# Mutations in a minibinder against dual specificity protein phosphatase 1-like

The target was dual specificity protein phosphatase 1-like from Maleae.

Target sequence: MDPIDESFKKQIATLLRVIHVTRCSKEDNVPCQIEEGLFLGSIGAANNKDELKNLNITHILTVANSLAPAYPNDFVYKVINVADRVCTDLKQHFDECIDYIDEATRSGGGVLVHCFVGRSRSVTIIVAYLMKKHGMSISQALEHVKSRRPQASPNAGFISQLESFERSLCADEENKTT

Starting binder sequence: SEELIRRVVEVMRDALDEEFGQPESEKDLIPIRKLAAELRRVIAALKAKGGEESRIQAEIAKRVLAILEEKIAAH

Co-folded model of the target and the binder:
């Protein structure tokens, strides 16, 4: 770890404690299991190396802006560098992320999908995954995720993008039956 | 050190966007105003303590406070 990265981590931890977001690193640091091999969490879960190992997590999907891999020698990372704003185009990354999740679980390991708080960006990706892989509606997928992580709440722009994705999945099913 | 400050502030902006979103009512502003008040106290304490590390922390806190004030003003 180079000295700049150590100072960076120290300043992040200090300010998170002050602004009461320390929950993410201290109290909300255990990945929530969505299904076998698929986990959801905050930056706190992503920084909990021991728990990641205990859960047989081998792959990490980071869906956040400016968050570098914490343990690049221990896990396989994919980073989608996006902000949690209603105007952010997250849908363009859905299939890429879904394929990454599939790859991780087929390899016999597990995948953590996370953003900073674990409320919006990472939840959206998991909902898209459940919709495509299990045929769930948005409501079914979001209810399932909330049953495991009650704070799950994608922003309104991401909800609109999931609705668009649902329509495209339905159109694909109609074409296959013809 | 300016690079360090910018990197930290960008991460904090990302976290605050997810935590608070875009406030729609006066009730949404209550926790943001409470945090801004706490940051003002923290900034004052860091300036009184002195030293290079405290100076860096105070500058980061000032820029984070500005982000919170933007959210309040945009309402």
């Amino acid at each position: 770890m180079d000295p700049i990265d150590e100072s960076f981590k120290k300043q992040i931890a200090t300010l998170l404690r002050v602004i009461h977001v320390t929950r993410c690193s201290k109290e909300d640091n255990v990945p929530c299991q969505i299904e076998e091999g698929l986990f959801l969490g905050s930056i706190g879960a992503a920084n909990n190396k021991d728990e990641l190992k205990n859960l047989n997590i081998t792959h990490i999907l980071t869906v956040a802006n400016s968050l570098a891999p914490a343990y690049p020698n221990d896990f396989v990372y994919k980073v989608i560098n996006v902000a949690d704003r209603v105007c952010t185009d997250l849908k363009q990354h859905f299939d890429e992320c879904i394929d990454y999740i599939d790859e991780a679980t087929r390899s016999g390991g597990g995948v953590l999908v996370h953003c900073f708080v674990g409320r919006s960006r990472s939840v959206t990706i998991i909902v898209a995954y459940l919709m495509k892989k299990h045929g769930m509606s948005i409501s079914q997928a979001l209810e399932h995720v909330k049953s495991r992580r009650p704070q799950a709440s994608p922003n309104a722009g991401f909800i609109s993008q999931l609705e668009s994705f649902e329509r495209s999945l339905c159109a694909d099913e109609e074409n296959k039956t013809t | 050190s300016e690079e360090l400050i910018r990197r930290v502030v960008e991460v904090m902006r990302d976290a605050l966007d997810e935590e608070f979103g875009q406030p729609e009512s006066e009730k949404d502003l209550i926790p943001i105003r409470k945090l801004a008040a706490e940051l003002r106290r923290v900034i004052a304490a860091l300036k009184a303590k002195g030293g290079e590390e405290s100076r860096i922390q105070a500058e980061i806190a000032k820029r984070v406070l500005a982000i919170l004030e933007e959210k309040i003003a945009a309402h």

All structures and binding outcomes below came from computational predictions, not measurements.

Round 1. The binder variant with D to E at position 14 and E to N at position 38 was predicted to bind far worse than the starting sequence. Binder D14, in helix 1, had rested against target N65 and formed a salt bridge with target R121, while binder E38, in helix 2, only grazed target V18. The variant could not be placed reliably. The longer glutamate may have fitted poorly despite keeping the charge, but neither mutation was tested alone.

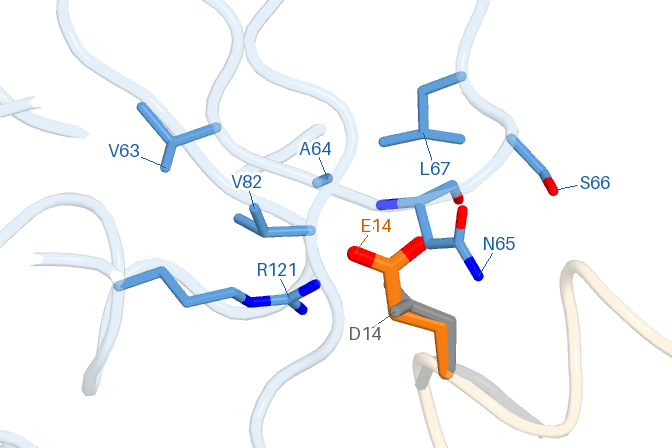
D to E at binder position 14, overlaid on the parent pose near target N65 and R121, with the old side chain gray, the new one orange and target residues blue. In every panel, a dashed line is a polar contact in that particular model; a bond that most other predictions lack is treated as absent in the text.

Round 2. Predicted binding under V to Y at position 11 and E to Q at position 53 was impaired. Binder V11 had sat among target F8, I12, S66, L67 and F116, and binder E53, in helix 3, had paired with target K10. No dependable pose emerged, possibly because the ring crowded a largely hydrophobic patch.

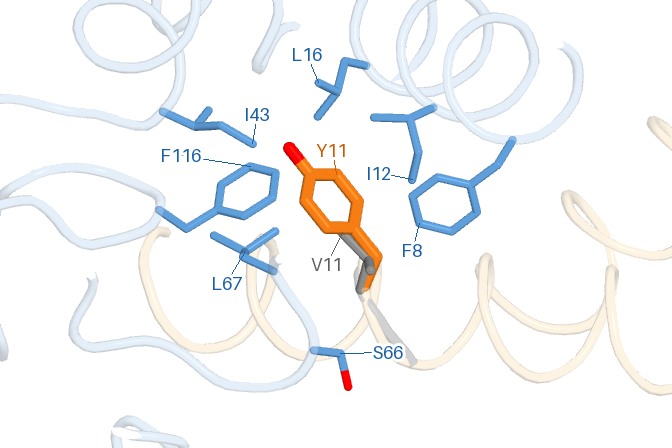
V to Y at binder position 11, overlaid on the parent pose near target F8, I12 and F116.

Round 3. After R to V at position 7 and V to L at position 42, modelled binding fell sharply. Binder R7 had formed a salt bridge with target D5 and leaned on target F8, whereas binder V42 scarcely reached target V18. Short, branched valine may have been a poor substitute for arginine, although the variant's placement was uncertain.

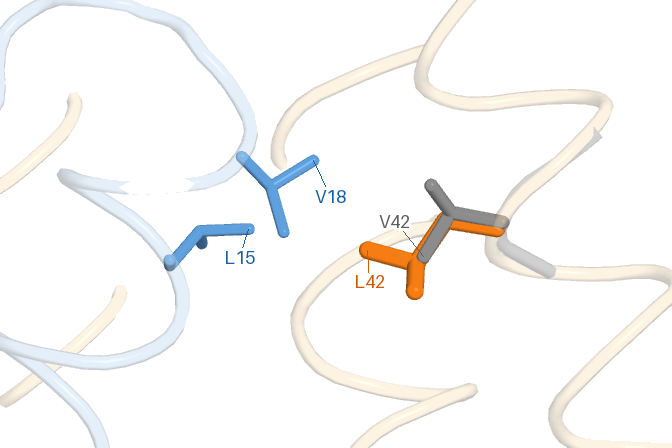
V to L at binder position 42, overlaid on the parent pose near target L15 and V18.

Round 4. Introducing E to A at position 10 and A to Y at position 15 gave a large improvement in predicted binding. Binder position 10 only brushed target S66 before and after. Binder A15 had touched target F116 alone, but Y15 reached target T22, F116 and V117, and binder D17 and E18 gained packing against target R85 and S120, respectively. The ring plausibly filled space that alanine left empty, though its effect was not isolated. This variant became the parent sequence.

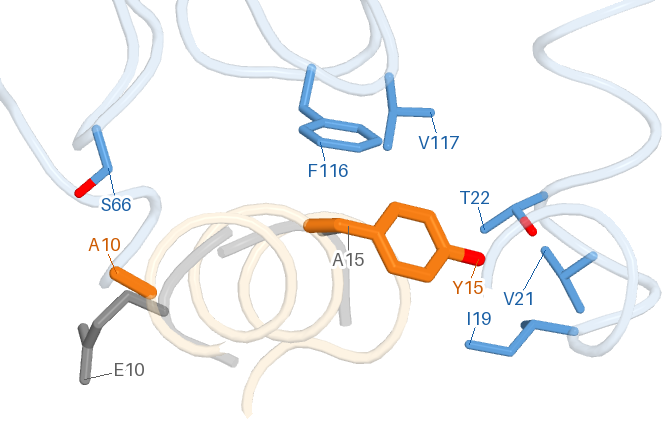
A to Y at binder position 15 and E to A at position 10, with target T22, S66, F116 and V117.

Round 5. The variant with E to P at position 19 and Q to N at position 57 was predicted to bind far worse than its new parent. Binder E19 had held target R119 through a salt bridge and a backbone hydrogen bond, and binder Q57 had hydrogen-bonded to target Q11. The complex was left poorly defined, perhaps because proline distorted the end of helix 1.

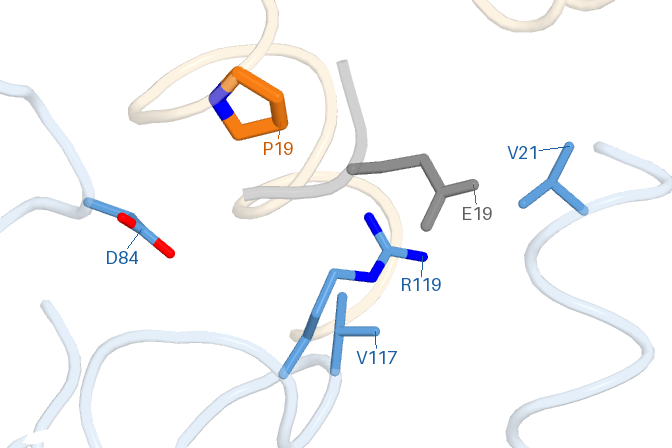
E to P at binder position 19, overlaid on the parent pose near target V21 and R119.

Round 6. Computed binding under R to H at position 7 and L to F at position 39 was preserved. Binder H7 traded arginine's contacts with target D5 and F8 for a hydrogen bond to the backbone of target P3. Binder F39 lay against target V18 and I19, where leucine had hardly touched. Losses elsewhere, including the salt bridge from binder E53 to target K10, may have offset the gains. Neither mutation was kept.

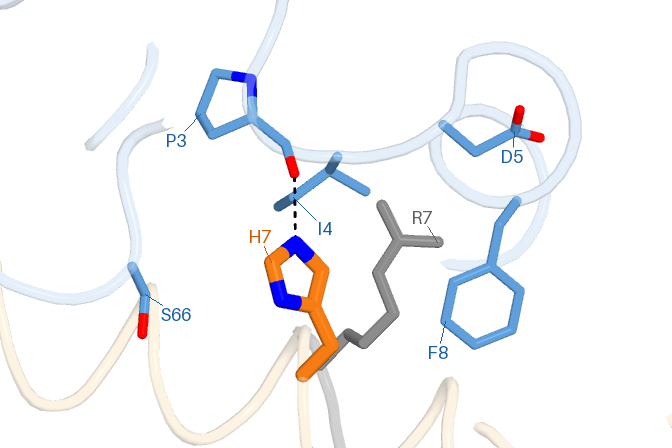
R to H at binder position 7, with target P3, D5 and F8.

Round 7. After R to I at position 7 and E to L at position 19, predicted binding dropped steeply. The hydrophobic replacements could not reproduce the salt bridges to target D5 and R119, and no trustworthy pose was found. Loss of polarity at either position could have been responsible.

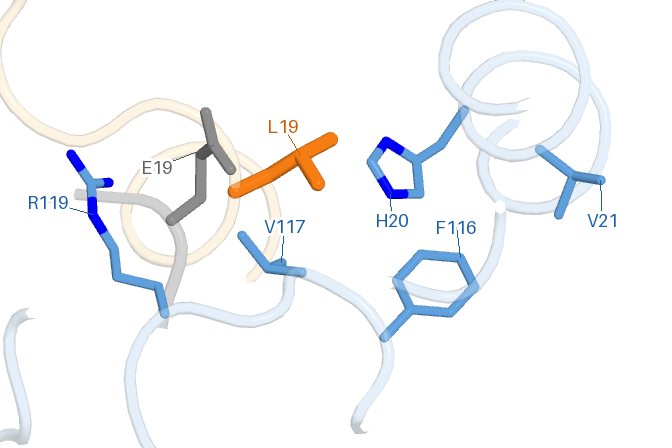
E to L at binder position 19, with target H20, V21 and R119.

Round 8. Introducing V to N at position 11 and E to Q at position 38 brought a large decline in modelled binding. The variant had no well-defined placement. Binder E38 had only skimmed target V18, so a plausible cause was putting a polar amide where binder V11 had met the hydrophobic target residues F8, I12, L67 and F116.

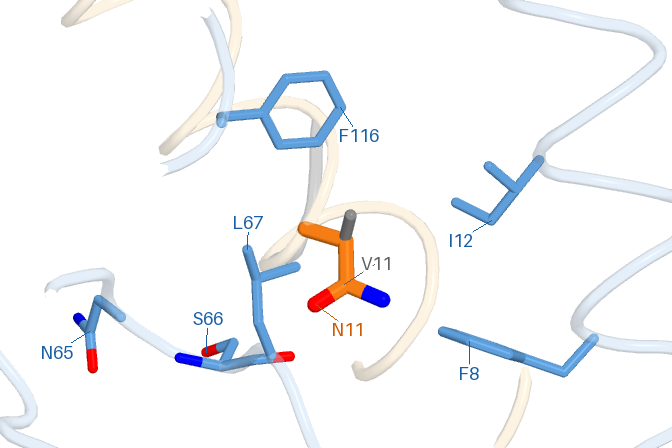
V to N at binder position 11, overlaid on the parent pose near target F8, L67 and F116.

Round 9. The variant with V to M at position 11 and Q to N at position 57 was predicted to bind better. Of valine's partners, binder M11 kept only target F116, but it also reached target I4. Binder N57 hydrogen-bonded to the backbone of target Q11 and settled against target I12 and L15. Binder M12 and Y15 gained contacts with target I19, while binder R7 left target D5 and F8 for P3. The benefit may have come from this wider resettling, and the double mutant became the parent sequence.

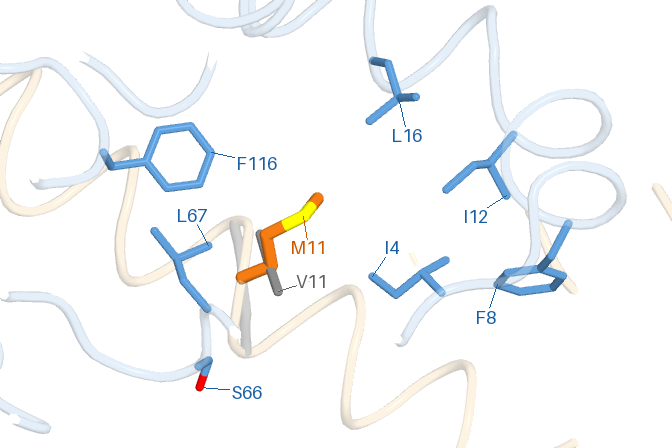
V to M at binder position 11, with target I4, F8 and F116.

Round 10. Predicted binding under E to R at position 19 and E to Q at position 53 was essentially unchanged. Binder R19 gave up the salt bridge to target R119 but kept the backbone hydrogen bond, and added hydrogen bonds to target H20 and the backbone of target I19. Binder Q53 lay against target Q11, as glutamate had. A negative charge at position 19 therefore appeared replaceable. The parent sequence was retained.

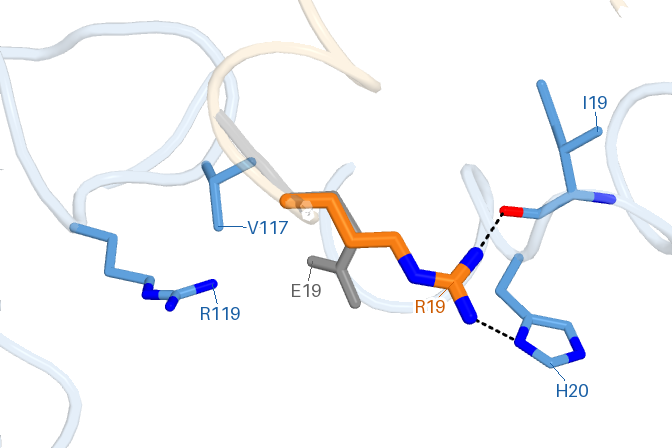
E to R at binder position 19, with target I19, H20 and R119.

Round 11. After M to V at position 11 and E to V at position 38, computed binding moved far downward. Binder V11 touched target I12 and F116 but missed I4, and binder V38 lost glutamate's contact with target V18. Binder Y15 also lost its hydrogen bond to target I19 and its packing with target C24. Either shorter side chain could have loosened the fit.

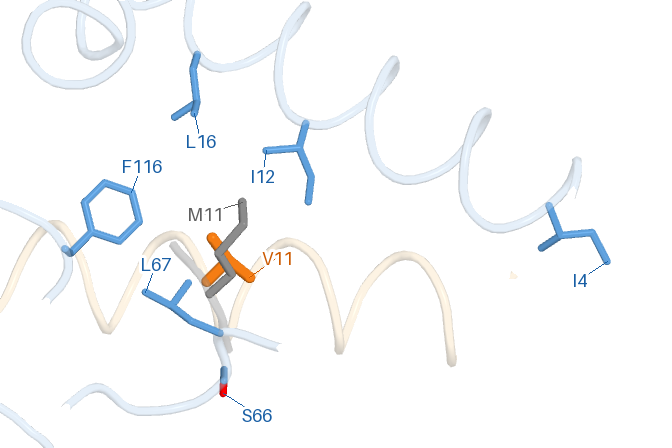
M to V at binder position 11, with target I4, I12 and F116.

Round 12. Introducing E to Y at position 18 and L to Y at position 35 caused a large decline in predicted binding. Binder E18, although near the like-charged target D84, had hydrogen-bonded to the backbone of target F116, V117, R119 and S120 and paired with target R121. Binder L35 had covered target V18 and I19. The pose became unreliable, perhaps because tyrosine could not replace a compact carboxylate in that loop.

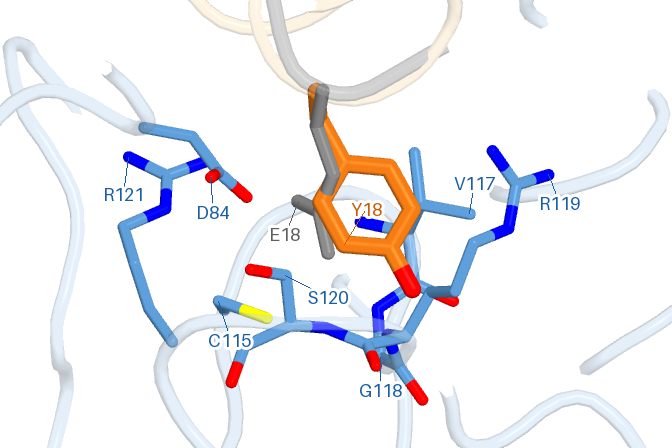
E to Y at binder position 18, overlaid on the parent pose near target R119, S120 and R121.

Round 13. The variant with D to Q at position 14 and I to L at position 60 was predicted to bind far worse. Neutral glutamine could not keep the salt bridge from binder D14 to target R121, and leucine reshaped a helix 3 side chain that had lain on target F8 and L15. No firm placement was obtained, but together with round 1 the result suggested a preference for aspartate.

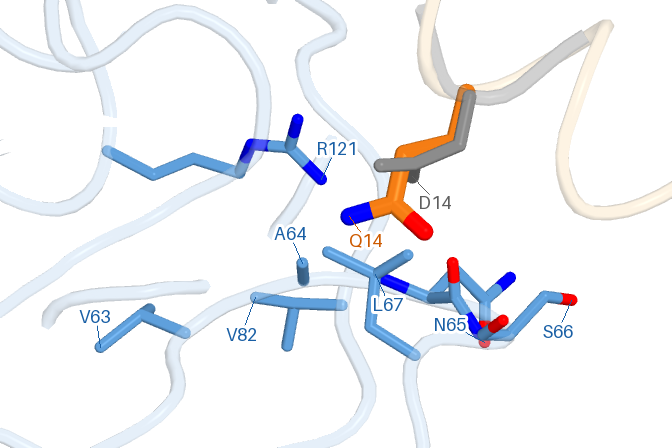
D to Q at binder position 14, overlaid on the parent pose near target N65 and R121.

Round 14. Modelled binding under E to W at position 18 and N to I at position 57 was severely impaired, and the pose was uncertain. Tryptophan, like tyrosine, probably lacked the size and charge suited to the target loop around binder E18. Isoleucine also had no side-chain group able to hydrogen-bond to the backbone of target Q11.

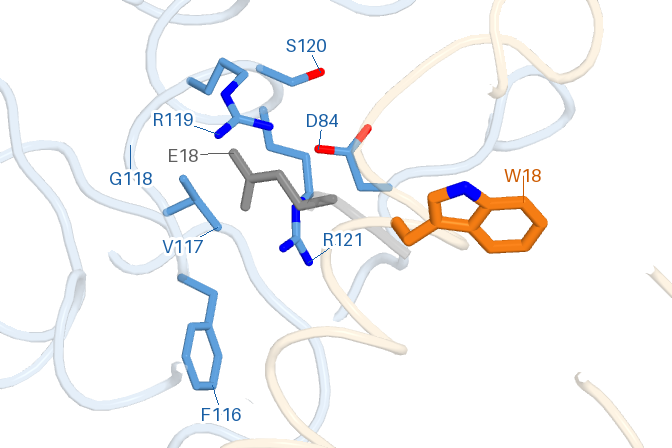
E to W at binder position 18, overlaid on the parent pose near target V117, S120 and R121.

Round 15. After E to L at position 19 and P to V at position 23, predicted binding fell far below that of the parent sequence. Binder E19 had engaged target R119, while binder P23, in a loop, made no lasting target contact. The variant could not be positioned with confidence. As in round 7, leucine may have suited this polar site poorly, though removing proline could also have altered the binder's loop.

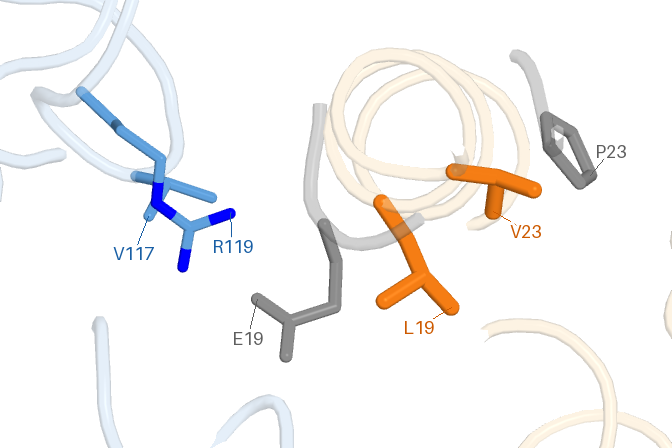
E to L at binder position 19 and P to V at position 23, overlaid on the parent pose with target V117 and R119.

Round 16. Introducing R to E at position 13 and Y to D at position 15 produced a large decline in computed binding. Binder R13 had been close to the like-charged target R85, so reversing its charge might have helped. Any benefit was probably outweighed by removing binder Y15, whose ring had contacted target I19, V21, C24, F116 and V117. There was no reliable pose to confirm this.

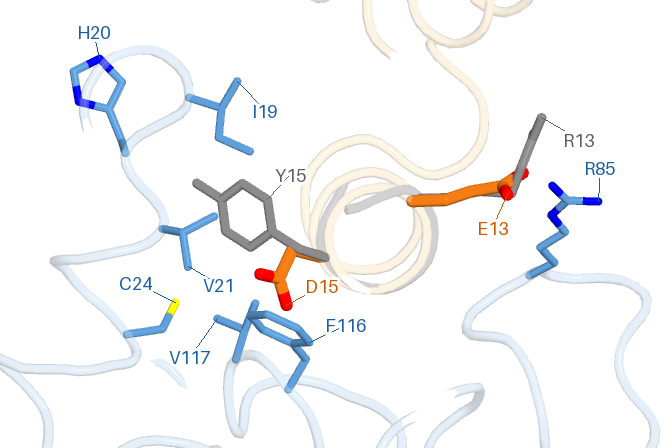
Y to D at binder position 15 and R to E at position 13, overlaid on the parent pose near target I19, R85 and F116.

Round 17. The variant with A to Y at position 10 and M to Y at position 11 was predicted to bind worse. Binder Y10 pressed against target N65 and S66, and binder Y11 added target S66 and L67 to methionine's partners. Binder D14 also gained contacts, while binder D17 lost its packing with target R85. These changes did not readily explain the decline.

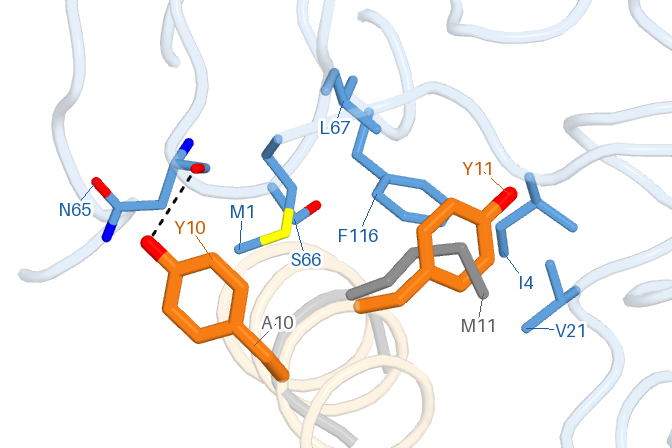
M to Y at binder position 11 and A to Y at position 10, with target I4, N65, S66 and F116.

The best design came from round 9 and carried E to A at position 10, V to M at position 11, A to Y at position 15 and Q to N at position 57. It was predicted to bind far better than the starting sequence, with a confidently modelled interface.

Final binder sequence: SEELIRRVVAMMRDYLDEEFGQPESEKDLIPIRKLAAELRRVIAALKAKGGEESRINAEIAKRVLAILEEKIAAH

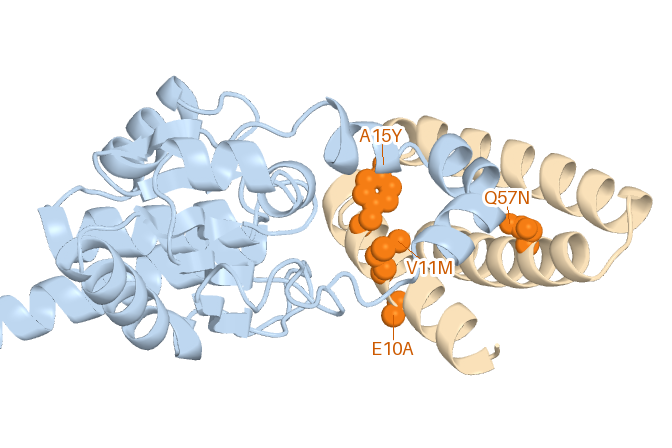
The final complex, with the target pale blue, the binder pale orange and side chains that differ from the start as orange spheres.

Because mutations came in pairs, preferences at single positions remained inferences. On binder helix 1, the predictions favored flexible, hydrophobic methionine at 11 and tyrosine at 15, both against target F116, with aspartate at 14 and glutamate at 18 paired with target R121. Binder position 19 accepted a long charged residue of either sign, and position 7 accepted arginine or histidine. Binder L35, N57 and I60 supported the interface along the target's helical surface from F8 to I19.

The predictions disfavored binders with tyrosine or asparagine at 11, glutamate or glutamine at 14, aspartate at 15, aromatic rings at 18, proline or leucine at 19, or valine or isoleucine at 7. Every variant that replaced binder E38 was also predicted to bind far worse, so its light contact was no assurance that it could be changed freely.